# Editing a nanobody against a bacterial peptidyl-prolyl cis-trans isomerase

Target, a bacterial peptidyl-prolyl cis-trans isomerase: MKYTVLKEGIGTDIKAGDQASVHYIGWLKDNGNLFDSSRQRGNPFVFPVGAGRVIRGWDIGVDMMKVGGHWIFILPPELAYGQRGAGGDIPPGATLVFDVEVLGIQ

Starting nanobody, numbered sequentially along the chain: QVQLVESGGGLVQPGGSLRLSCAASGFTISDRIMGWYRQAPGKQRELVARFKHGISANYADSVKGRFTISGDNAKNTVYLQMNSLKPEDTAVYYCNADPIPPVEYDDDNNYWGQGTQVTVSS

Predicted structure:
């Protein structure tokens, strides 16, 4: 997994079990096609960190962040949806890019 | 338990209209990417329409301008309005509910209905 820190943040360290509130944008690395954005939906995405509710690259990556952090992750398929893909938006073997901003802990 | 139950299929003449319904239980449709797929005999299942709550709907090129996907959150039901039907639209139509990325995707959390037959013939 590769990542770029746009903003480290000065808030609380994220830990496993936290209900992290984030904004994110996701796109396919190979062609730049956007597949989702919580910013377009207008509501933050909230999930329990480290619980396996999200793809593994998210559980690893968000656990490294702080509240107020803003990172870009490049997730190989083994840390994303693998050779299976996901529905109509994520093809088999896709490398995903996520722009993730941690807004808080709920 | 999660269920998707399609209804509204049937026999219709070319140029006619049908409205398919997909009643969902065990989850809220606004928390998922809801979609319609179809499979004609001897063909692979193909996407017809996808509905991303709060964002947009996407359509297969072959149905653009004729089909409309929509949702009713109060009834927890997704619809496919099919107008100007053609013999090529004959298929079993399936309702689908996928998790929204980055939510984990596996056999236990993507859901399919049993399908409803649409036949367009004179």
């Amino acid at each position: 997994m590769k990542y770029t820190v746009l903003k480290e943040g000065i808030g609380t360290d994220i830990k496993a079990g936290d209900q992290a509130s984030v904004h994110y944008i996701g796109w396919l690395k190979d062609n730049g096609n956007l597949f989702d954005s919580s910013r377009q939906r207008g509501n933050p995405f909230v999930f329990p960190v480290g619980a396996g509710r999200v793809i593994r690259g998210w559980d690893i990556g968000v656990d490294m962040m702080k509240v107020g952090g803003h990172w870009i992750f490049i997730l190989p398929p083994e840390l994303a949806y693998g050779q299976r893909g996901a529905g109509g938006d994520i093809p088999p073997g896709a490398t995903l890019v996520f722009d993730v901003e941690v807004l808080g802990i709920q | 338990q999660v269920q998707l139950v399609e209804s509204g299929g049937g026999l219709v003449q070319p140029g006619g209209s049908l409205r398919l319904s997909c009643a969902a239980s065990g989850f809220t449709i606004s928390d998922r990417i809801m979609g319609w797929y179809r499979q004609a005999p001897g063909k692979q299942r193909e996407l017809v329409a996808r509905f991303k709550h709060g964002i947009s709907a996407n359509y297969a090129d072959s149905v653009k301008g004729r089909f409309t996907i929509s949702g009713d959150n109060a009834k927890n039901t997704v619809y496919l309005q099919m107008n100007s039907l053609k013999p090529e639209d004959t298929a079993v139509y399936y309702c689908n509910a996928d998790p929204i990325p980055p939510v984990e995707y596996d056999d236990d959390n993507n859901y399919w209905g049993q399908g409803t037959q649409v036949t367009v013939s004179s």

All structures and binding effects described here were computed, and none was measured in a laboratory.

## Step 1: R50N

Binder Arg50, in CDR2, formed a salt bridge with target Asp89. With Asn in its place, predicted binding was weaker than for the starting design, which remained the parent sequence. The variant could not be placed on the target with confidence. Asn probably gave up the charge pair without offering anything useful in exchange.

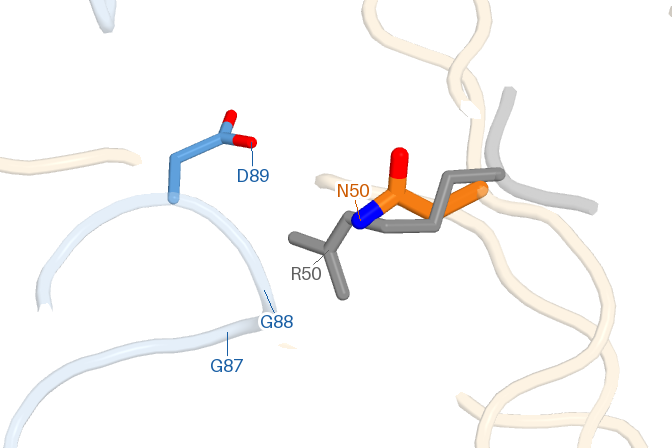
R50N beside target Gly87, Gly88 and Asp89, with the old side chain gray, the new one orange and target residues blue, as in all close-ups. The close-ups each come from a single predicted structure, whose polar contacts are dashed; the description keeps to bonds found in a majority of the models.

## Step 2: G54N

Gly54 of the binder's CDR2 only grazed target Gln40 and Arg41. The Asn variant ranked about level with the parent sequence and was not adopted. Asn54 made no lasting contact with the target, which suggested that this position contributed little to the interface.

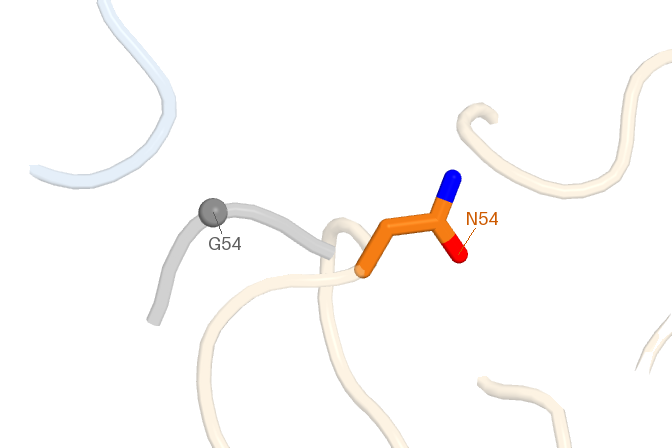
G54N, with the old binder laid onto the new pose and no target residue near enough to draw.

## Step 3: N110G

Binder Asn110, late in CDR3, had no stable contact with the target. Replacing it with Gly lowered predicted affinity, so the edit was dropped. No reliable pose emerged, and the contacts did not explain the loss, though Gly may have made the loop too flexible.

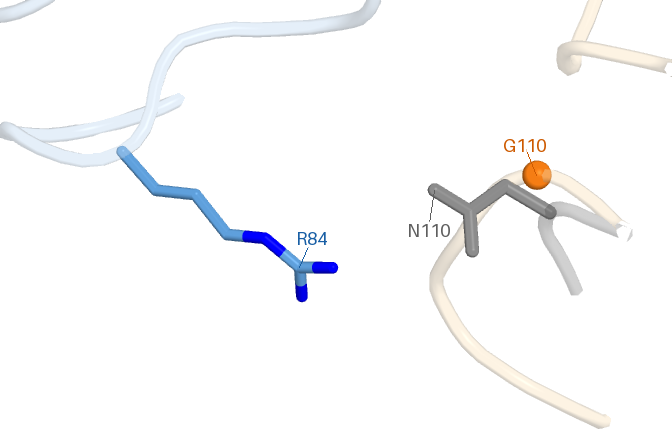
N110G near target Arg84, with the variant laid onto the earlier design's pose.

## Step 4: K52I

Lys52 in the binder's CDR2 hydrogen-bonded to the backbone of target Phe35 and formed a salt bridge with target Asp89. The Ile variant was expected to be a far weaker binder and was discarded. Its placement was uncertain. A hydrocarbon side chain can make neither polar interaction, which probably accounted for the drop.

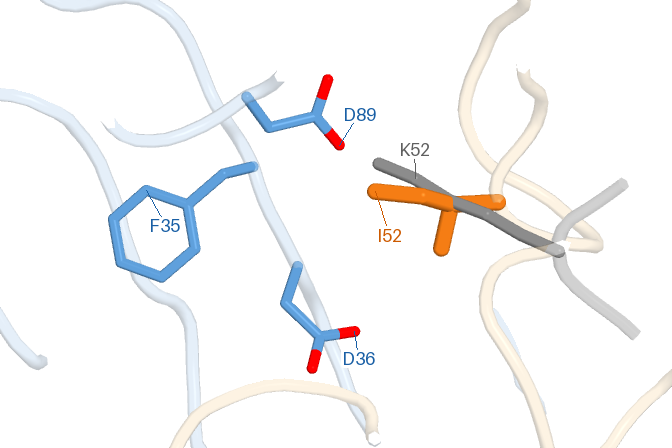
K52I with target Phe35, Asp36 and Asp89.

## Step 5: I55K

Binder Ile55, also in CDR2, rested against target Gln40 and Arg41. Lys here was inferior by the score, and the parent sequence stood. The model found no convincing pose. The edit may have traded nonpolar packing for an unfavorable positive charge beside target Arg41.

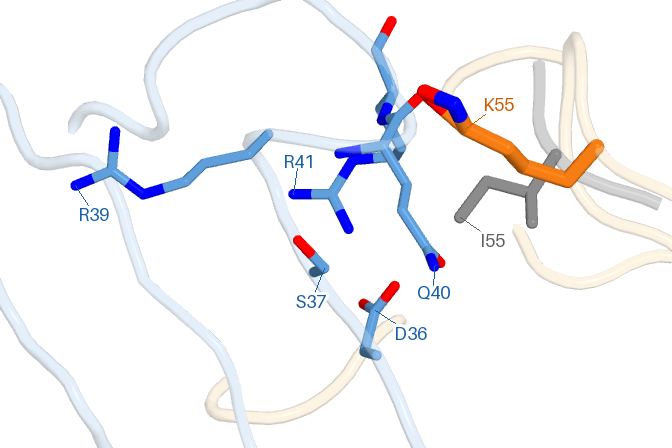
I55K among target Asp36, Ser37, Arg39, Gln40 and Arg41.

## Step 6: Y105T

In CDR3, binder Tyr105 lay against target Tyr81, Ala86 and Gly87. Predicted affinity fell with Thr, and Tyr was retained. The variant had no dependable binding geometry. A small, branched side chain probably could not cover this target loop as a flat ring did.

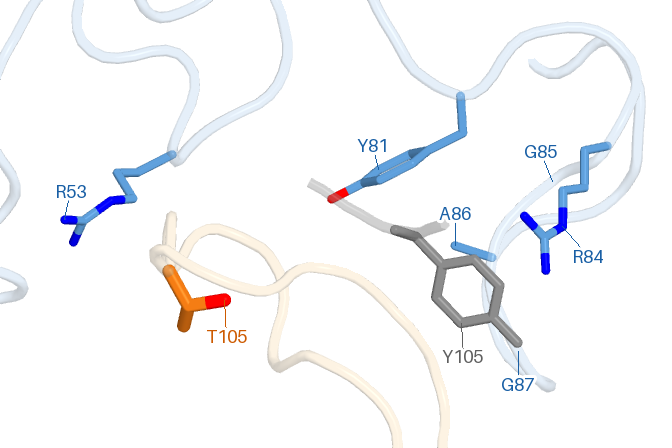
Y105T, laid onto the earlier design's pose, with target Arg53, Tyr81, Arg84, Gly85, Ala86 and Gly87.

## Step 7: R50P

This edit put Pro in place of binder Arg50, the salt-bridge partner of target Asp89. The variant ranked lower than the parent sequence and was set aside. Its pose was unresolved. Besides removing the charge, Pro lacks a backbone NH and may have disturbed the strand leading into the CDR2 loop.

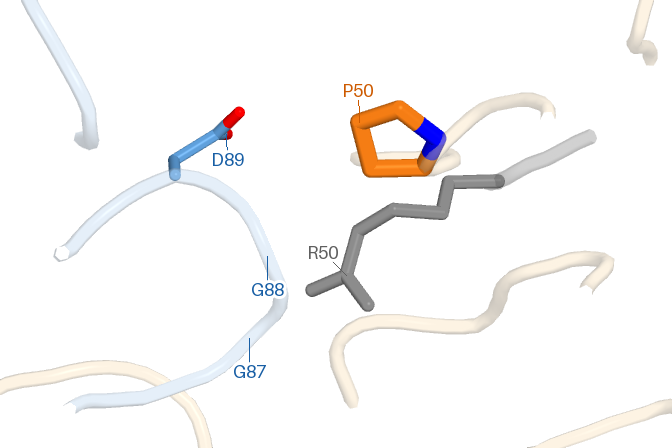
R50P with target Gly87, Gly88 and Asp89.

## Step 8: I33T

Binder Ile33, in CDR1, made only marginal contact with target Asp89. With Thr, predicted binding was stronger, and I33T entered the parent sequence. Thr33 likewise only brushed Asp89, so no new contact explained the gain. A smaller side chain bearing a hydroxyl may simply have been a better neighbor for the carboxylate.

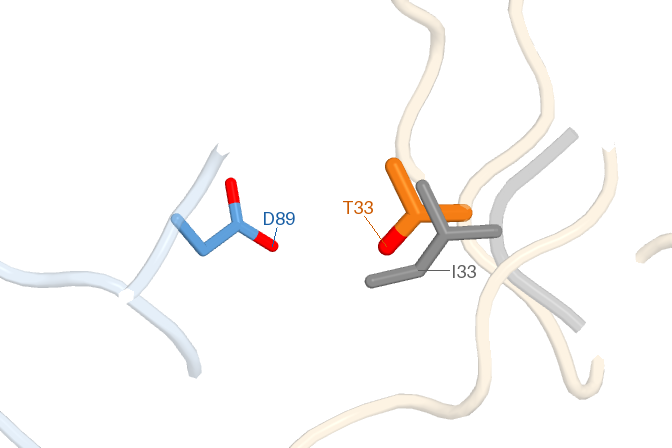
I33T next to target Asp89.

## Step 9: V103I

Val103 of the binder's CDR3 packed against target Phe45 and hydrogen-bonded through its backbone to target Tyr81. Ile left predicted affinity essentially unchanged, so the parent sequence kept Val. Ile103 made the same two contacts, and its extra carbon apparently reached no new surface.

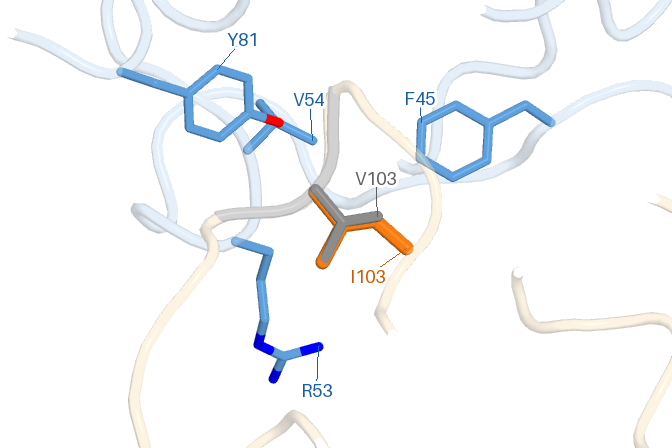
V103I with target Phe45, Arg53, Val54 and Tyr81.

## Step 10: P102G

Binder Pro102 sat in a pocket formed by target Tyr24, Phe45, Val54, Ile55, Trp58 and Phe98. Its backbone hydrogen-bonded to the backbone of target Ile55 and to target Tyr81. The Gly variant ranked far lower and was rejected. It could not be docked reliably. Gly would leave the hydrophobic pocket empty and loosen the backbone, and both effects probably mattered.

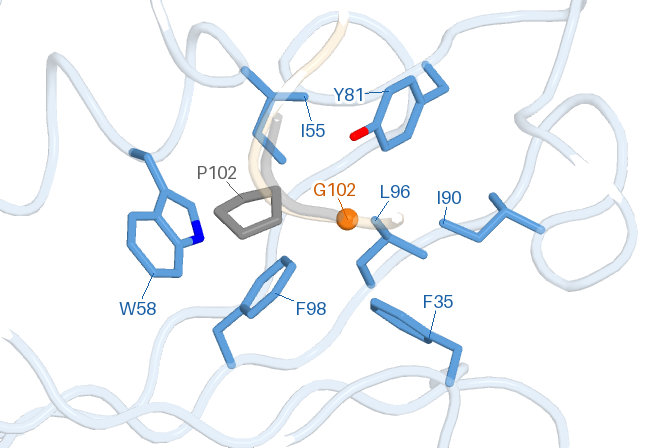
P102G with target Phe35, Ile55, Trp58, Tyr81, Ile90, Leu96 and Phe98.

## Step 11: P102R

Arg was next substituted for binder Pro102, which filled that largely aromatic target pocket. Predicted binding was much weaker, and Pro stayed. Again no trustworthy pose was obtained. A long, charged side chain was probably a poor match for a compact nonpolar cavity.

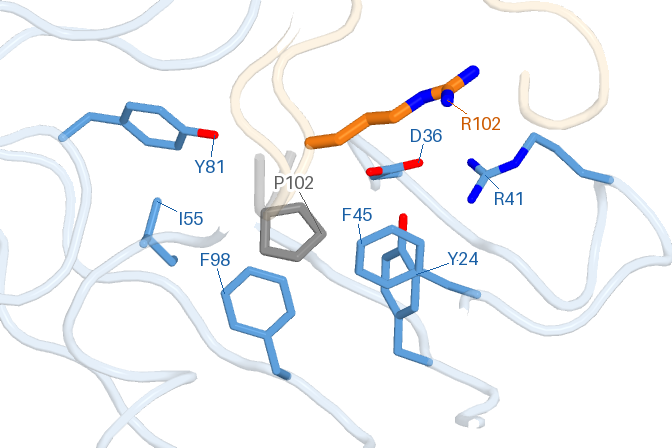
P102R with target Tyr24, Asp36, Arg41, Phe45, Ile55, Tyr81 and Phe98.

## Step 12: Y105I

Binder Tyr105, which covered target Tyr81, Ala86 and Gly87, was changed to Ile. The result was inferior by the score and was not carried forward. Ile105 still touched Tyr81 and Ala86 but no longer reached Gly87. Elsewhere, binder Arg50 lost packing against target Gly88, as did binder Glu104 against target Arg53. Together with Y105T, this suggested that the site needed the breadth of the ring more than hydrophobicity alone.

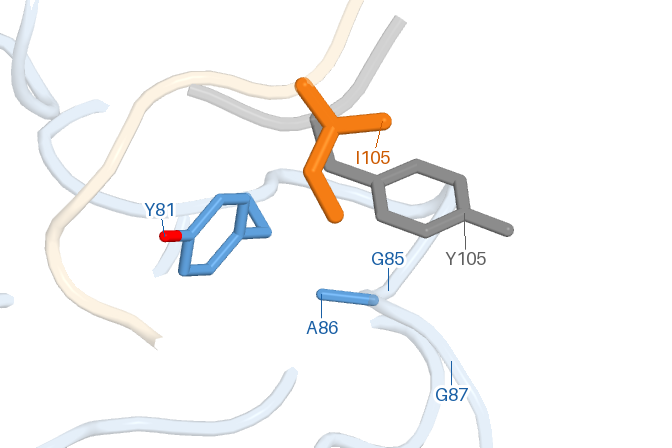
Y105I with target Tyr81, Gly85, Ala86 and Gly87.

## Step 13: K52Y

Tyr replaced binder Lys52, which bridged the target's Phe35 backbone and Asp89. This variant was expected to be a weaker binder, so the parent sequence did not change. Its position on the target was poorly defined. Tyr can donate a hydrogen bond but has no positive charge, and both edits at this position pointed to the value of the Lys amine.

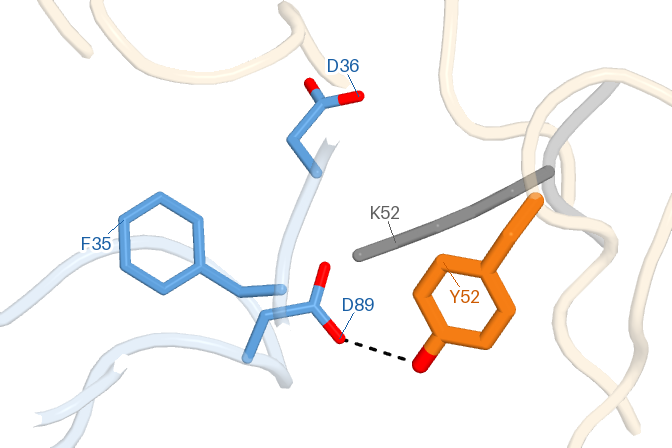
K52Y with target Phe35, Asp36 and Asp89.

## Step 14: I100E

Binder Ile100, in CDR3, packed against target Asp36 and Arg41. Predicted affinity fell sharply with Glu, and the edit was abandoned. The model did not settle on a pose. Although Glu might have paired with Arg41, it probably sacrificed nonpolar packing and brought a negative charge too close to Asp36.

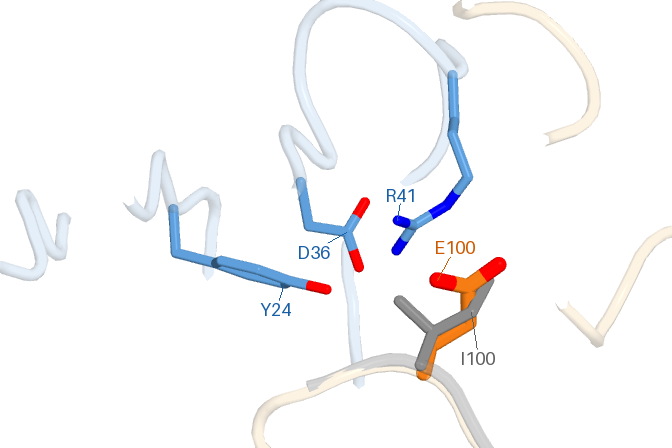
I100E with target Tyr24, Asp36 and Arg41.

## Step 15: R50I

In the parent sequence, which carried I33T, binder Arg50 packed against target Gly88 and formed its salt bridge with target Asp89. The Ile variant was superior by the score and became the new parent sequence. Ile50 had only slight contact with those two residues, so the salt bridge was dispensable in this background. The contacts did not explain the gain. Ile suits a β-strand better than Asn or Pro and may have steadied the binder, although those two were tried before I33T was present.

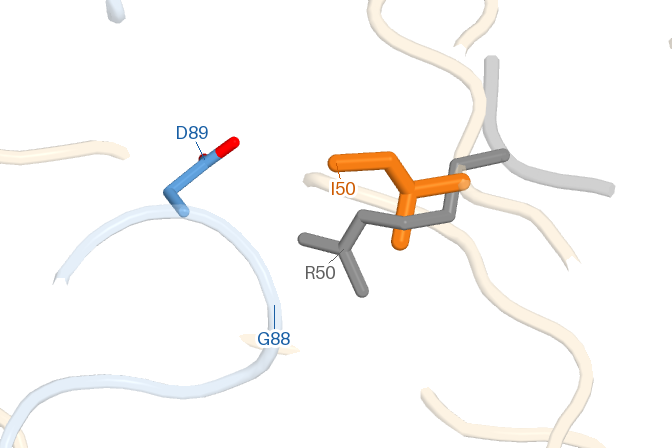
R50I with target Gly88 and Asp89.

## Step 16: E104I

Binder Glu104 shared a backbone-to-backbone hydrogen bond with target Arg53 and packed against target Arg53, Val54 and Ile55. Predicted affinity rose with Ile, and the edit joined the parent sequence. Ile104 kept the hydrogen bond and the packing on Arg53 and Val54, but lost contact with target Ile55. Glu had formed no salt bridge here, so a nonpolar side chain may have covered this surface without the cost of partly burying a charge.

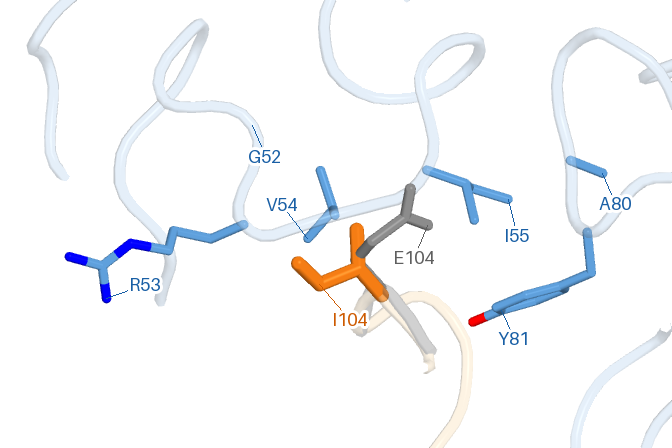
E104I with target Gly52, Arg53, Val54, Ile55, Ala80 and Tyr81.

## Step 17: V103W

Binder Val103, with its side chain on target Phe45 and its backbone bonded to target Tyr81, was changed to Trp. The variant ranked higher and took over as the parent sequence. Trp103 preserved both contacts and also reached target Phe47, Pro48, Arg53 and Val54. Binder Ile100 gained packing against target Phe45, while binder Pro101 lost it against target Asp89. The broad indole probably helped by covering a mostly hydrophobic patch that neither Val nor Ile could span.

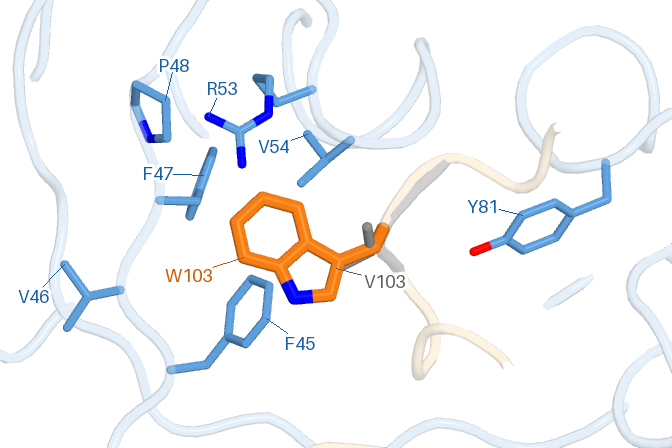
V103W with target Phe45, Val46, Phe47, Pro48, Arg53, Val54 and Tyr81.

## Step 18: P102T

Thr was introduced at binder Pro102, which still occupied the pocket and hydrogen-bonded to target Ile55 and Tyr81. The variant was far inferior by the score, and the parent sequence was kept. No credible pose resulted. Thr is close to Pro in size, so the loss suggested that the ring's rigidity and nonpolar character mattered, as would suit an enzyme that acts on proline.

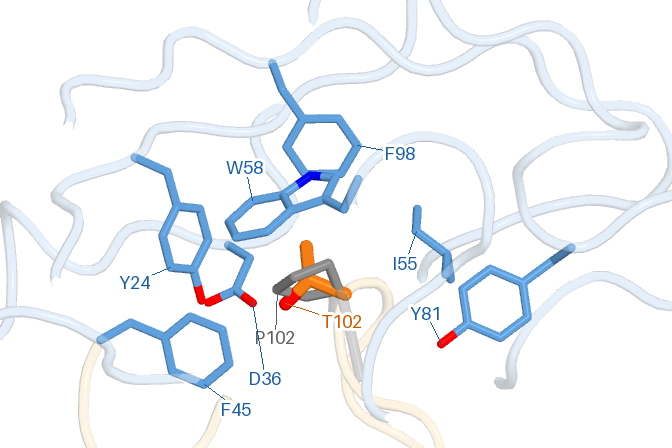
P102T with target Tyr24, Asp36, Phe45, Ile55, Trp58, Tyr81 and Phe98.

## The final design

The best design carried I33T/R50I/V103W/E104I. It was expected to be a much stronger binder than the starting nanobody, and its interface was modelled with confidence.

Final sequence: QVQLVESGGGLVQPGGSLRLSCAASGFTISDRTMGWYRQAPGKQRELVAIFKHGISANYADSVKGRFTISGDNAKNTVYLQMNSLKPEDTAVYYCNADPIPPWIYDDDNNYWGQGTQVTVSS

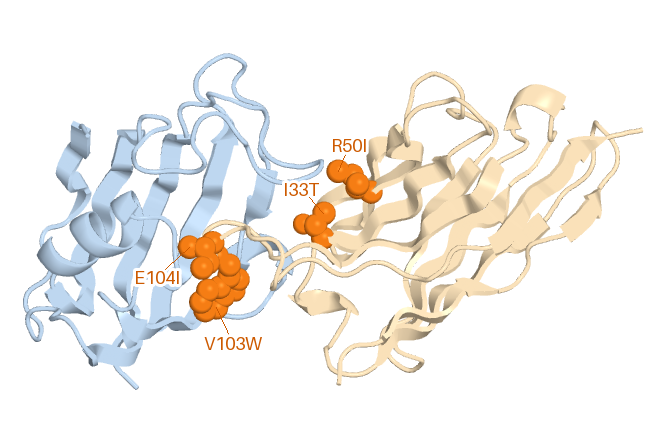
The whole final complex, with the target pale blue, the binder pale orange and the side chains that differ from the start as orange spheres.

## What this target wants from a binder

The predictions favored a CDR3 built around binder Pro102, seated in the pocket of target Tyr24, Phe45, Val54, Ile55, Trp58 and Phe98. Backbone hydrogen bonds from binder positions 101 to 104 tied the loop to target Tyr24, Arg53, Ile55 and Tyr81. Around this anchor, the preferred binder side chains were nonpolar or aromatic: Ile100 against target Arg41 and Phe45, a large ring at 103 over target Phe45, Phe47 and Pro48, Ile104 against target Arg53 and Val54, and Tyr105 across target Tyr81, Ala86 and Gly87.

Outside CDR3, the predictions favored binder Lys52 for the target's Phe35 backbone and Asp89, Ile at binder positions 50 and 55, and a small polar residue at 33, where Thr hydrogen-bonded to target Asp89 in the final model. That model also showed binder Asp107 paired with target Arg84 and the binder's Ser30 backbone bonded to target Arg41, though neither position was tested.

The largest predicted losses came from replacing binder Pro102, putting Glu at 100 or putting Ile at 52. The predictions also argued against Asn or Pro at binder position 50, Tyr at 52, Lys at 55, smaller branched residues at 105 and Gly at 110.